Student: A tryptophan sits in a loop at the binding site of this target, peptide-methionine (R)-S-oxide reductase from Actinomycetes.

The target's sequence is: MSNSYRKTTEAVERLTPDQHRVTQKDGTEPAFRNEYWDNHEAGLYVDIVSGQPLFSSTDKYDSGTGWPSFTKPVDTDAVTTTTDRKLFMRRTEVRSAGADSHLGHVFDDGPRDAGGQRYCMNSAALRFVPVADLDAEGYGEYRDLFAPVVDELTDTEPAETAPTETPTERDAS

The 64-residue starting minibinder is: QEWTPNEVAAIIIYLSSEKKKKAKSEEEKKKVVEARRAFLLFVSKNPDKVGGKEFIELVLKVLR

This is the structural model for those sequences.
């Protein structure tokens, strides 16, 4: 498991109150009132604390819940899980492996053709890095996740349509 | 008021996840997802009206 990402005092001090409450105090954002629940742009979601890559837009889907939802992390060792019990519910909490940020919960009610998992994440735990910014921000090794989009960005003539990562049929089921 | 809006949202998510797993058809799964969305939207728009027994009993009736 790679653990080059870590929590620093400086990173925690830069968090907004909501980011701190979510990542450091296990808080939850309101549904439909968070930054990324309806973000369809192509790119990478990294830990707001450490910058560790956690999720890709290619694994994001519209779950109808009002939180950003993913079918899997970018790497299996990017996150850890623990059992969480609140209000007599048993849930599987997801934390970032490097900074140990609270991210949200994973459920096994996700799309069956994508492995059956739904990572239901708080936007305040994440920072979105668009494909165009991957190299500049040091995430170039993740460029190949977006090969058709990256190739189009390096070809400066015909602009392709915006990424169409909203497959309605899967979200409806 | 017995629950916060975020606690109610967590209950809705948990119950709908369990019900979706037990659904026997794609139509049943779709109905669970639609009910979950409707409840979560109602909570988002009406946080002061969802913490009491009446709302939770409705959630249980639909999602349990």
């Amino acid at each position: 498991m790679s653990n080059s990402y870590r929590k620093t005092t400086e990173a925690v001090e830069r968090l907004t109150p909501d980011q701190h409450r979510v990542t450091q105090k296990d808080g939850t954002e309101p549904a439909f009132r968070n930054e990324y629940w309806d973000n369809h742009e192509a790119g990478l979601y990294v830990d707001i604390v450490s910058g560790q890559p956690l999720f890709s837009s290619t694994d994001k889907y519209d779950s109808g819940t009002g939180w950003p939802s993913f079918t899997k992390p970018v790497d299996t060792d990017a996150v850890t899980t623990t059992t969480d019990r609140k209000l007599f519910m048993r849930r599987t909490e997801v934390r970032s492996a490097g900074a140990d940020s609270h991210l949200g919960h994973v459920f096994d009610d996700g799309p069956r053709d994508a492995g059956g998992q739904r990572y239901c994440m708080n936007s305040a735990a994440l920072r979105f890095v668009p494909v165009a910014d991957l190299d500049a921000e040091g995430y170039g090794e993740y460029r190949d996740l977006f090969a058709p989009v990256v190739d189009e960005l390096t070809d400066t003539e015909p602009a392709e349509t915006a990424p169409t990562e909203t497959p309605t049929e899967r979200d409806a089921s | 008021q017995e629950w916060t809006p975020n606690e109610v949202a967590a209950i809705i998510i948990y119950l709908s996840s369990e019900k979706k797993k037990k659904a026997k058809s794609e139509e049943e799964k779709k109905k669970v997802v639609e009910a979950r969305r409707a409840f979560l939207l109602f909570v988002s728009k009406n946080p002061d009206k969802v913490g009491g027994k009446e709302f939770i009993e409705l959630v249980l009736k639909v999602l349990r």

What meets that tryptophan?

Tutor: The target's W67 lies against I13 from the binder's first helix and L40 from its second. Every structure and binding change here is computed, not measured. Each step makes a swap in the parent sequence, meaning the best design so far.

Student: Does L58E make the binder less effective?

Tutor: Yes, predicted binding is far weaker. L58, in the third helix, has no lasting target contact, yet with glutamate the binder cannot be placed reliably. Perhaps the charge disturbs its own fold.

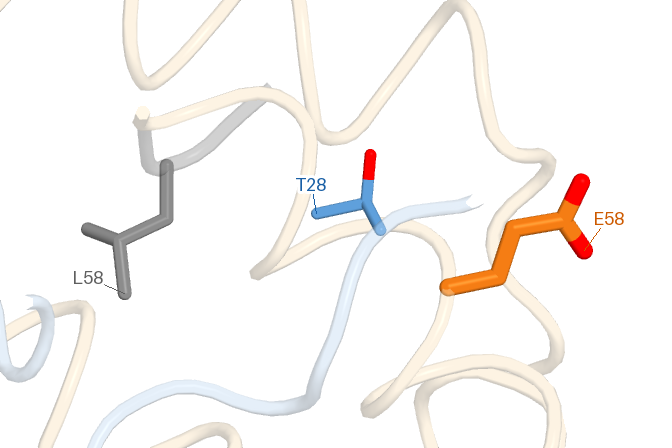
L58E is overlaid on the earlier pose near target T28, with the old side chain gray, the new one orange and the target blue. In every panel, a dashed line is a polar contact in that particular model; a bond that most other predictions lack is treated as absent in the text.

Student: Would the A10E variant bind less well than the parent sequence?

Tutor: No, it is predicted to bind better. Alanine, in the first helix, only grazes the target's M89 and R91. Glutamate forms salt bridges with target K86 and R91 and hydrogen-bonds to T28, so its negative charge seems to suit this basic patch. A10E is carried forward.

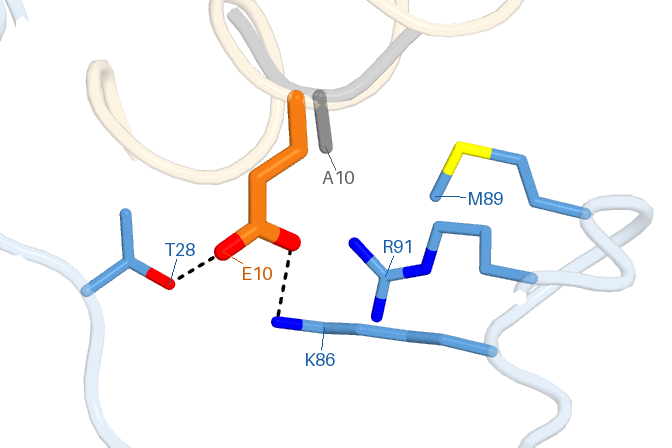
A10E is shown with target T28, K86, M89 and R91.

Student: Quick check on S17Q: gain, loss, or wash?

Tutor: A large predicted loss. Serine, further along that helix, hydrogen-bonds to target D109. Glutamine bonds to the neighbouring D108 instead and lies against F107 and D109. It may be too long to let the helix settle.

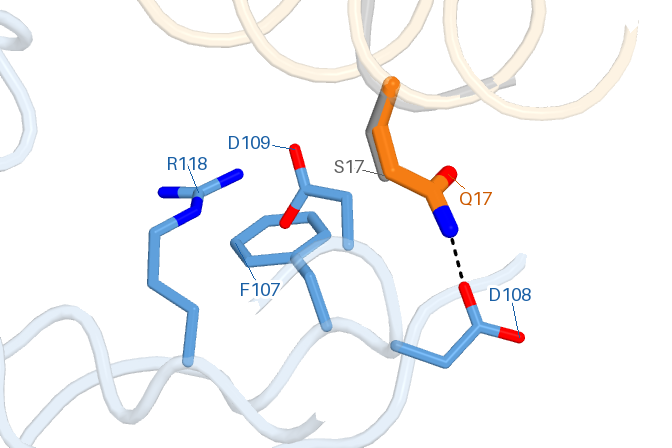
S17Q is shown with target F107, D108, D109 and R118.

Student: True or false: E26P changes binding very little.

Tutor: True, as modelled. E26, in the second helix, only brushes the target's terminal S173, and proline holds no contact, so little seems at stake. The parent sequence stays.

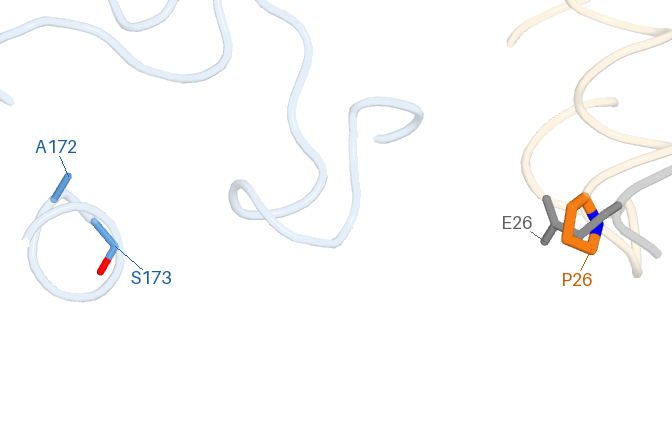
E26P appears near target A172 and S173.

Student: Does R36L weaken binding?

Tutor: Yes, the predicted drop is large. This second-helix arginine rests on target T65 and forms a salt bridge with D109. Leucine loses the bridge and hardly reaches T65. Those contacts apparently outweigh any repulsion between arginine and the target's nearby R118.

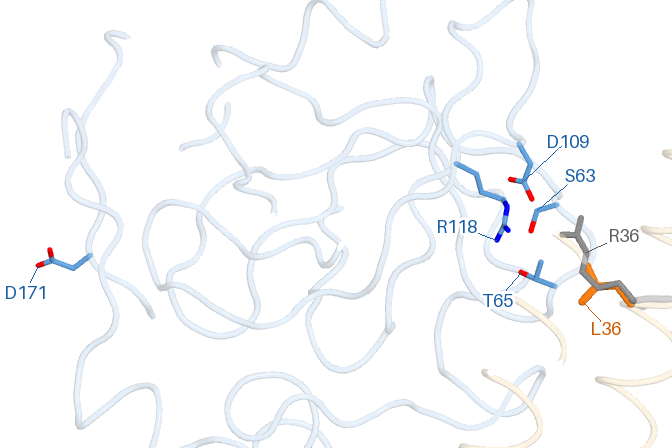
R36L is shown with target S63, T65, D109 and R118.

Student: Would S44W bind less well than the parent sequence?

Tutor: Yes, far less well in the prediction. Serine, in the second helix, hydrogen-bonds to the backbone of target A31 and touches F32. Tryptophan trades these for contact with target R33, suggesting that a small polar side chain fits this loop better.

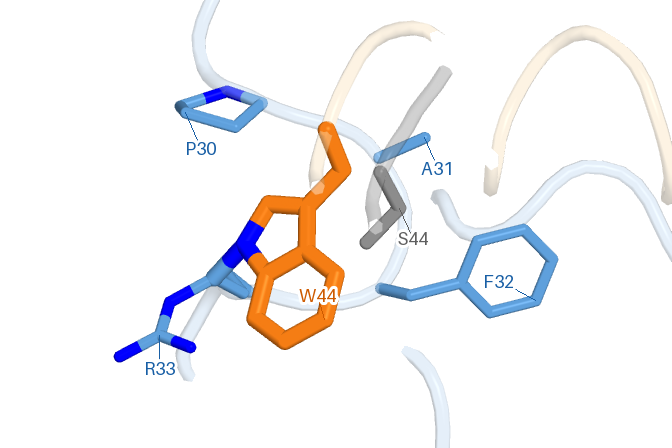
S44W appears beside target P30, A31, F32 and R33.

Student: Is E26D a gain, a loss, or a wash?

Tutor: A predicted wash. The shorter acid gives up the faint contact with target S173, as proline does, and the parent sequence keeps E26.

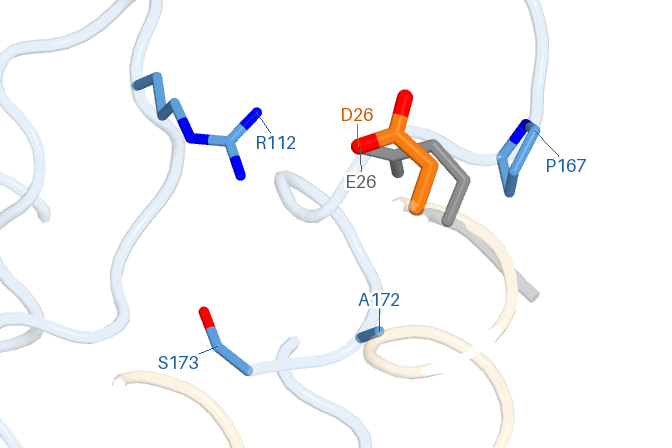
E26D is shown with target R112, P167, A172 and S173.

Student: True or false: Y14Q makes little difference.

Tutor: False; predicted binding deteriorates. Tyrosine, in the first helix, spreads across target F88, M89 and R91, while glutamine keeps only M89. Losing that broad contact probably explains the cost.

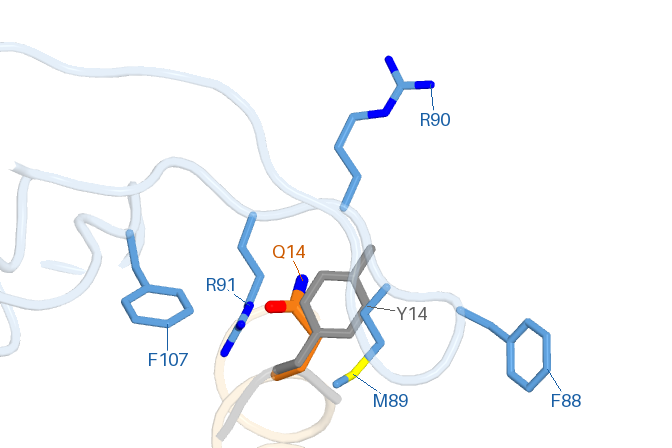
Y14Q is shown with target F88, M89 and R91.

Student: Does I13L make the binder less effective?

Tutor: No, it is predicted to be about equally effective. Leucine keeps isoleucine's contacts with target T65 and W67 but misses F107. A hydrophobic side chain of the same size seems tolerated, though the swap is not kept.

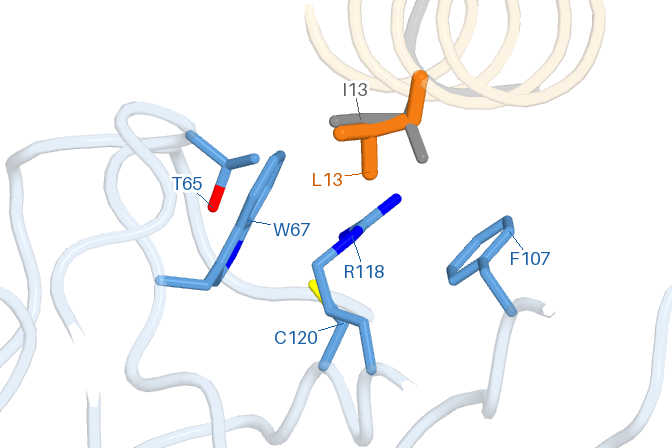
I13L appears among target T65, W67, F107, R118 and C120.

Student: Would the K20R variant bind less well?

Tutor: Yes, less well by prediction. Lysine, in the first helix, hydrogen-bonds to the backbone of target D109. Arginine only skims that residue, and the binder's S17 stops packing against it too. Keeping the charge evidently need not preserve the geometry.

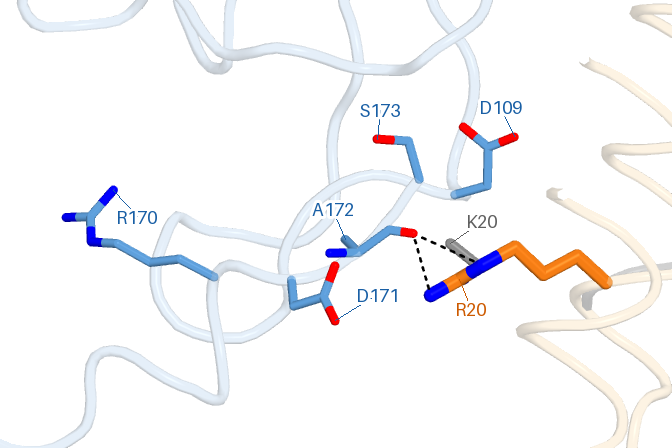
K20R is shown with target D109 and R170 through S173.

Student: Quick check on L15K: gain, loss, or wash?

Tutor: A wash, as computed. At this step the first-helix leucine only grazes target F88, and lysine finds no stable partner, so there seems little to lose. L15 stays.

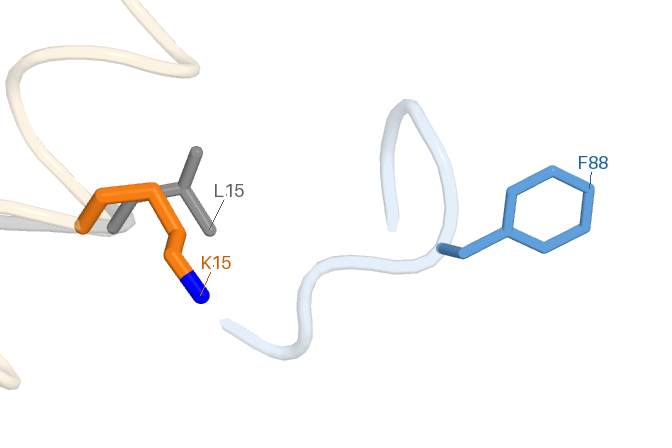
L15K appears beside target F88.

Student: True or false: V33S leaves binding much as it is.

Tutor: False; predicted binding improves. In the second helix, valine's faint contact with target D171 gives way to serine resting against S173. Meanwhile the binder's S17 loses its packing against target D109, and K20 loses its backbone hydrogen bond there. These contacts don't readily explain the gain, but V33S joins A10E in the parent sequence.

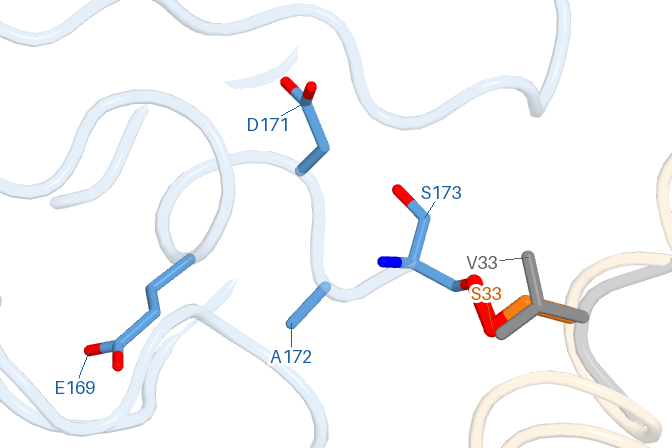
V33S is shown with target E169, D171, A172 and S173.

Student: Does I13W weaken binding?

Tutor: Yes, severely in the prediction. Isoleucine fits against target T65, W67 and F107, whereas the tryptophan variant has no dependable bound arrangement. Its double ring is probably too bulky for the space.

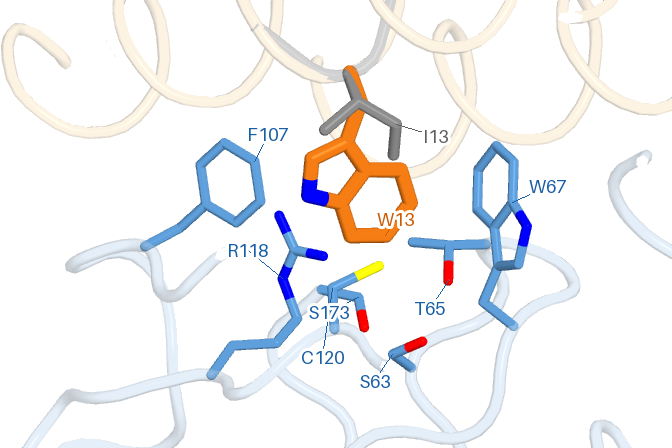
I13W is overlaid on the earlier pose among target T65, W67, F107, R118 and C120.

Student: Would I13E bind less well than the parent sequence?

Tutor: No, it is expected to bind better. Glutamate lets go of target T65 but keeps W67 and F107, reaches C120 and forms a salt bridge with R118. Its carbon stem plausibly serves the aromatic neighbours while its acidic tip pairs with the arginine. I13E is carried forward.

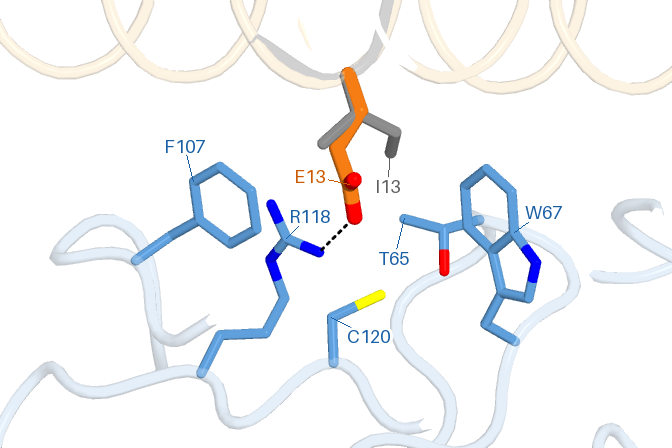
I13E is shown with target T65, W67, F107, R118 and C120.

Student: And Y14F: gain, loss, or wash?

Tutor: A large computed loss. Phenylalanine keeps target M89 and R91 but loses F88, while the binder's W3 picks up contact with target L87. Both swaps at position 14 lose F88, so that contact may matter. The contacts don't explain why removing only a hydroxyl costs so much.

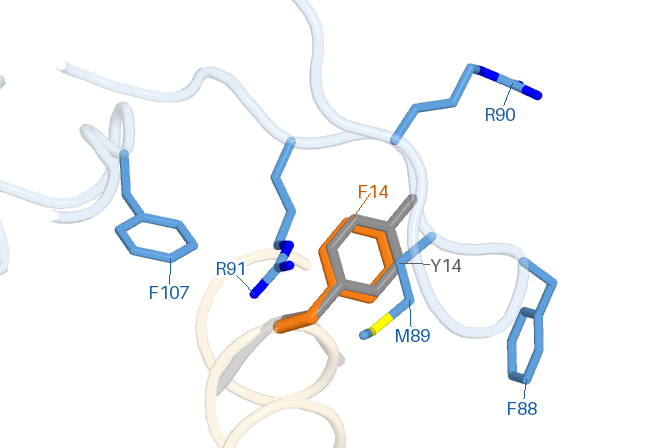
Y14F appears with target F88, M89 and R91.

Student: True or false: E13Y changes binding very little.

Tutor: False; predicted binding falls sharply. Tyrosine still touches target W67, F107 and C120 but loses R118 and its salt bridge. The missing charge is a likely cause, and bulk may add to it, as with tryptophan.

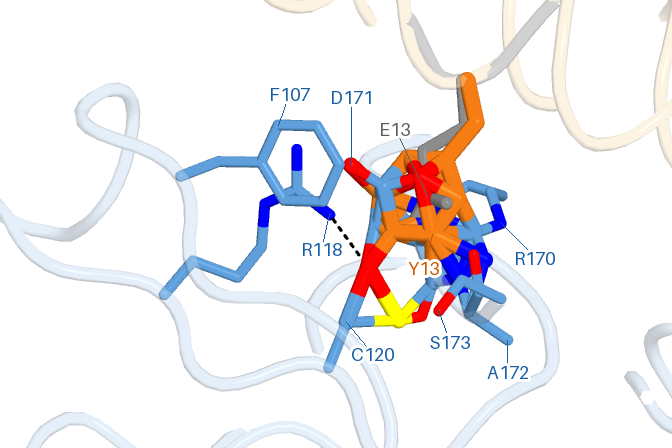
E13Y is shown with target F107, R118 and C120.

Student: Does R37H make the binder less effective?

Tutor: No, about equally effective as modelled. Arginine, in the second helix, lies against target G64. Histidine hydrogen-bonds to that residue's backbone and touches target F32, but these new contacts bring no clear advantage, and R37 stays.

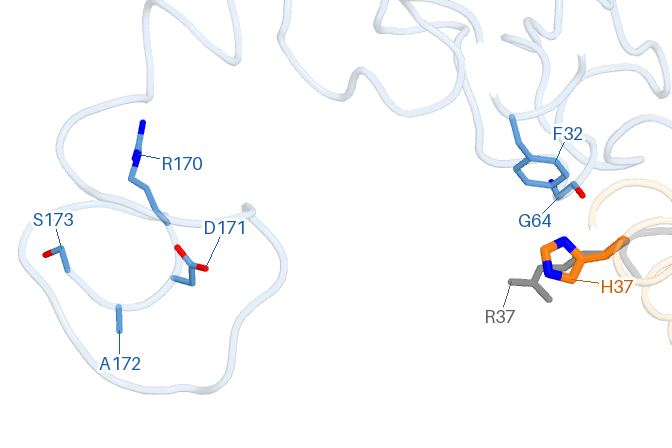
R37H appears with target F32, G64 and R170 through S173.

Student: Would the S17V variant bind less well?

Tutor: No, it is predicted to bind about as well. Valine keeps contact with target F107 and D109 but lacks serine's hydrogen bond to D109. Elsewhere, binder K20 gains a salt bridge with D109, and binder E13 leaves target C120. Set beside glutamine's result, this suggests that compactness matters more than the hydrogen bond. S17 stays.

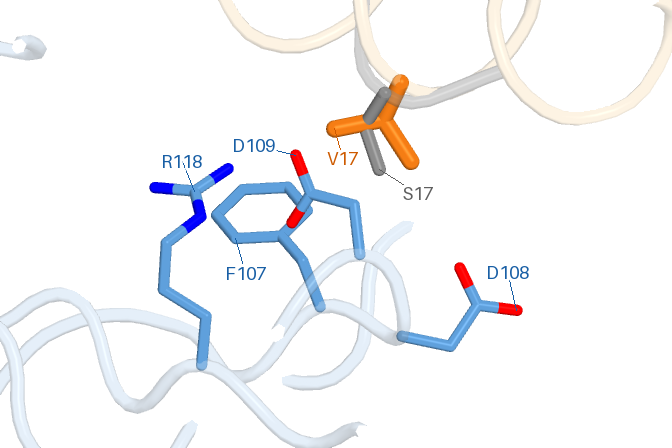
S17V is shown with target F107, D108, D109 and R118.

Student: Quick check on L40W: gain, loss, or wash?

Tutor: A large predicted loss. Leucine sits on target T65 and W67, while tryptophan moves over to A31 and F32. Binder E13 loses target C120 and binder R36 loses T65, suggesting that the larger ring shifts the interface. Binder W3 meets target L87 and binder K29 moves away from the like-charged target R112, but that apparently cannot compensate.

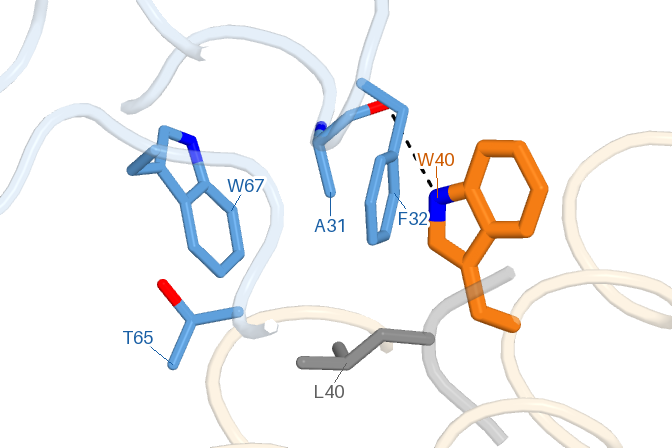
L40W appears with target A31, F32, T65 and W67.

Student: Which design comes out best overall?

Tutor: The one carrying A10E, I13E and V33S. It is predicted to bind far better than the start, with a confidently modelled interface.

Its sequence is: QEWTPNEVAEIIEYLSSEKKKKAKSEEEKKKVSEARRAFLLFVSKNPDKVGGKEFIELVLKVLR

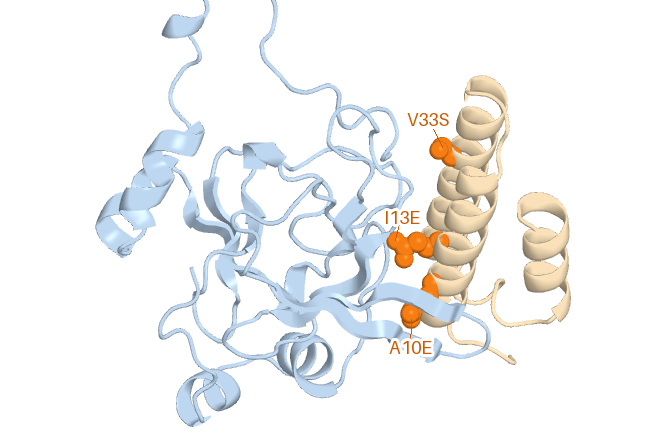
The whole final complex shows the target in pale blue and the binder in pale orange, with A10E, I13E and V33S as orange spheres.

Student: So what does this target want from a binder?

Tutor: The predictions favor acids on the first helix facing the target's positive charges: E10 for K86 and R91, and E13 for R118, beside W67 and F107. That helix also does best with tyrosine at 14, across target F88, M89 and R91, and a compact serine or valine at 17. Lysine is preferred to arginine at 20.

On the second helix, they favor R36 paired with target D109, a moderately sized leucine at 40 against T65 and W67, and a small hydrogen-bonding serine at 44 for the A31 backbone. Serine at 33 helps for unclear reasons, while binder positions 15, 26 and 37 tolerate the swaps tried.

They argue against large aromatics at binder positions 13, 40 and 44, glutamine at 17, leucine at 36, even the conservative phenylalanine at 14, and glutamate at 58, where the binder's own fold may be at stake.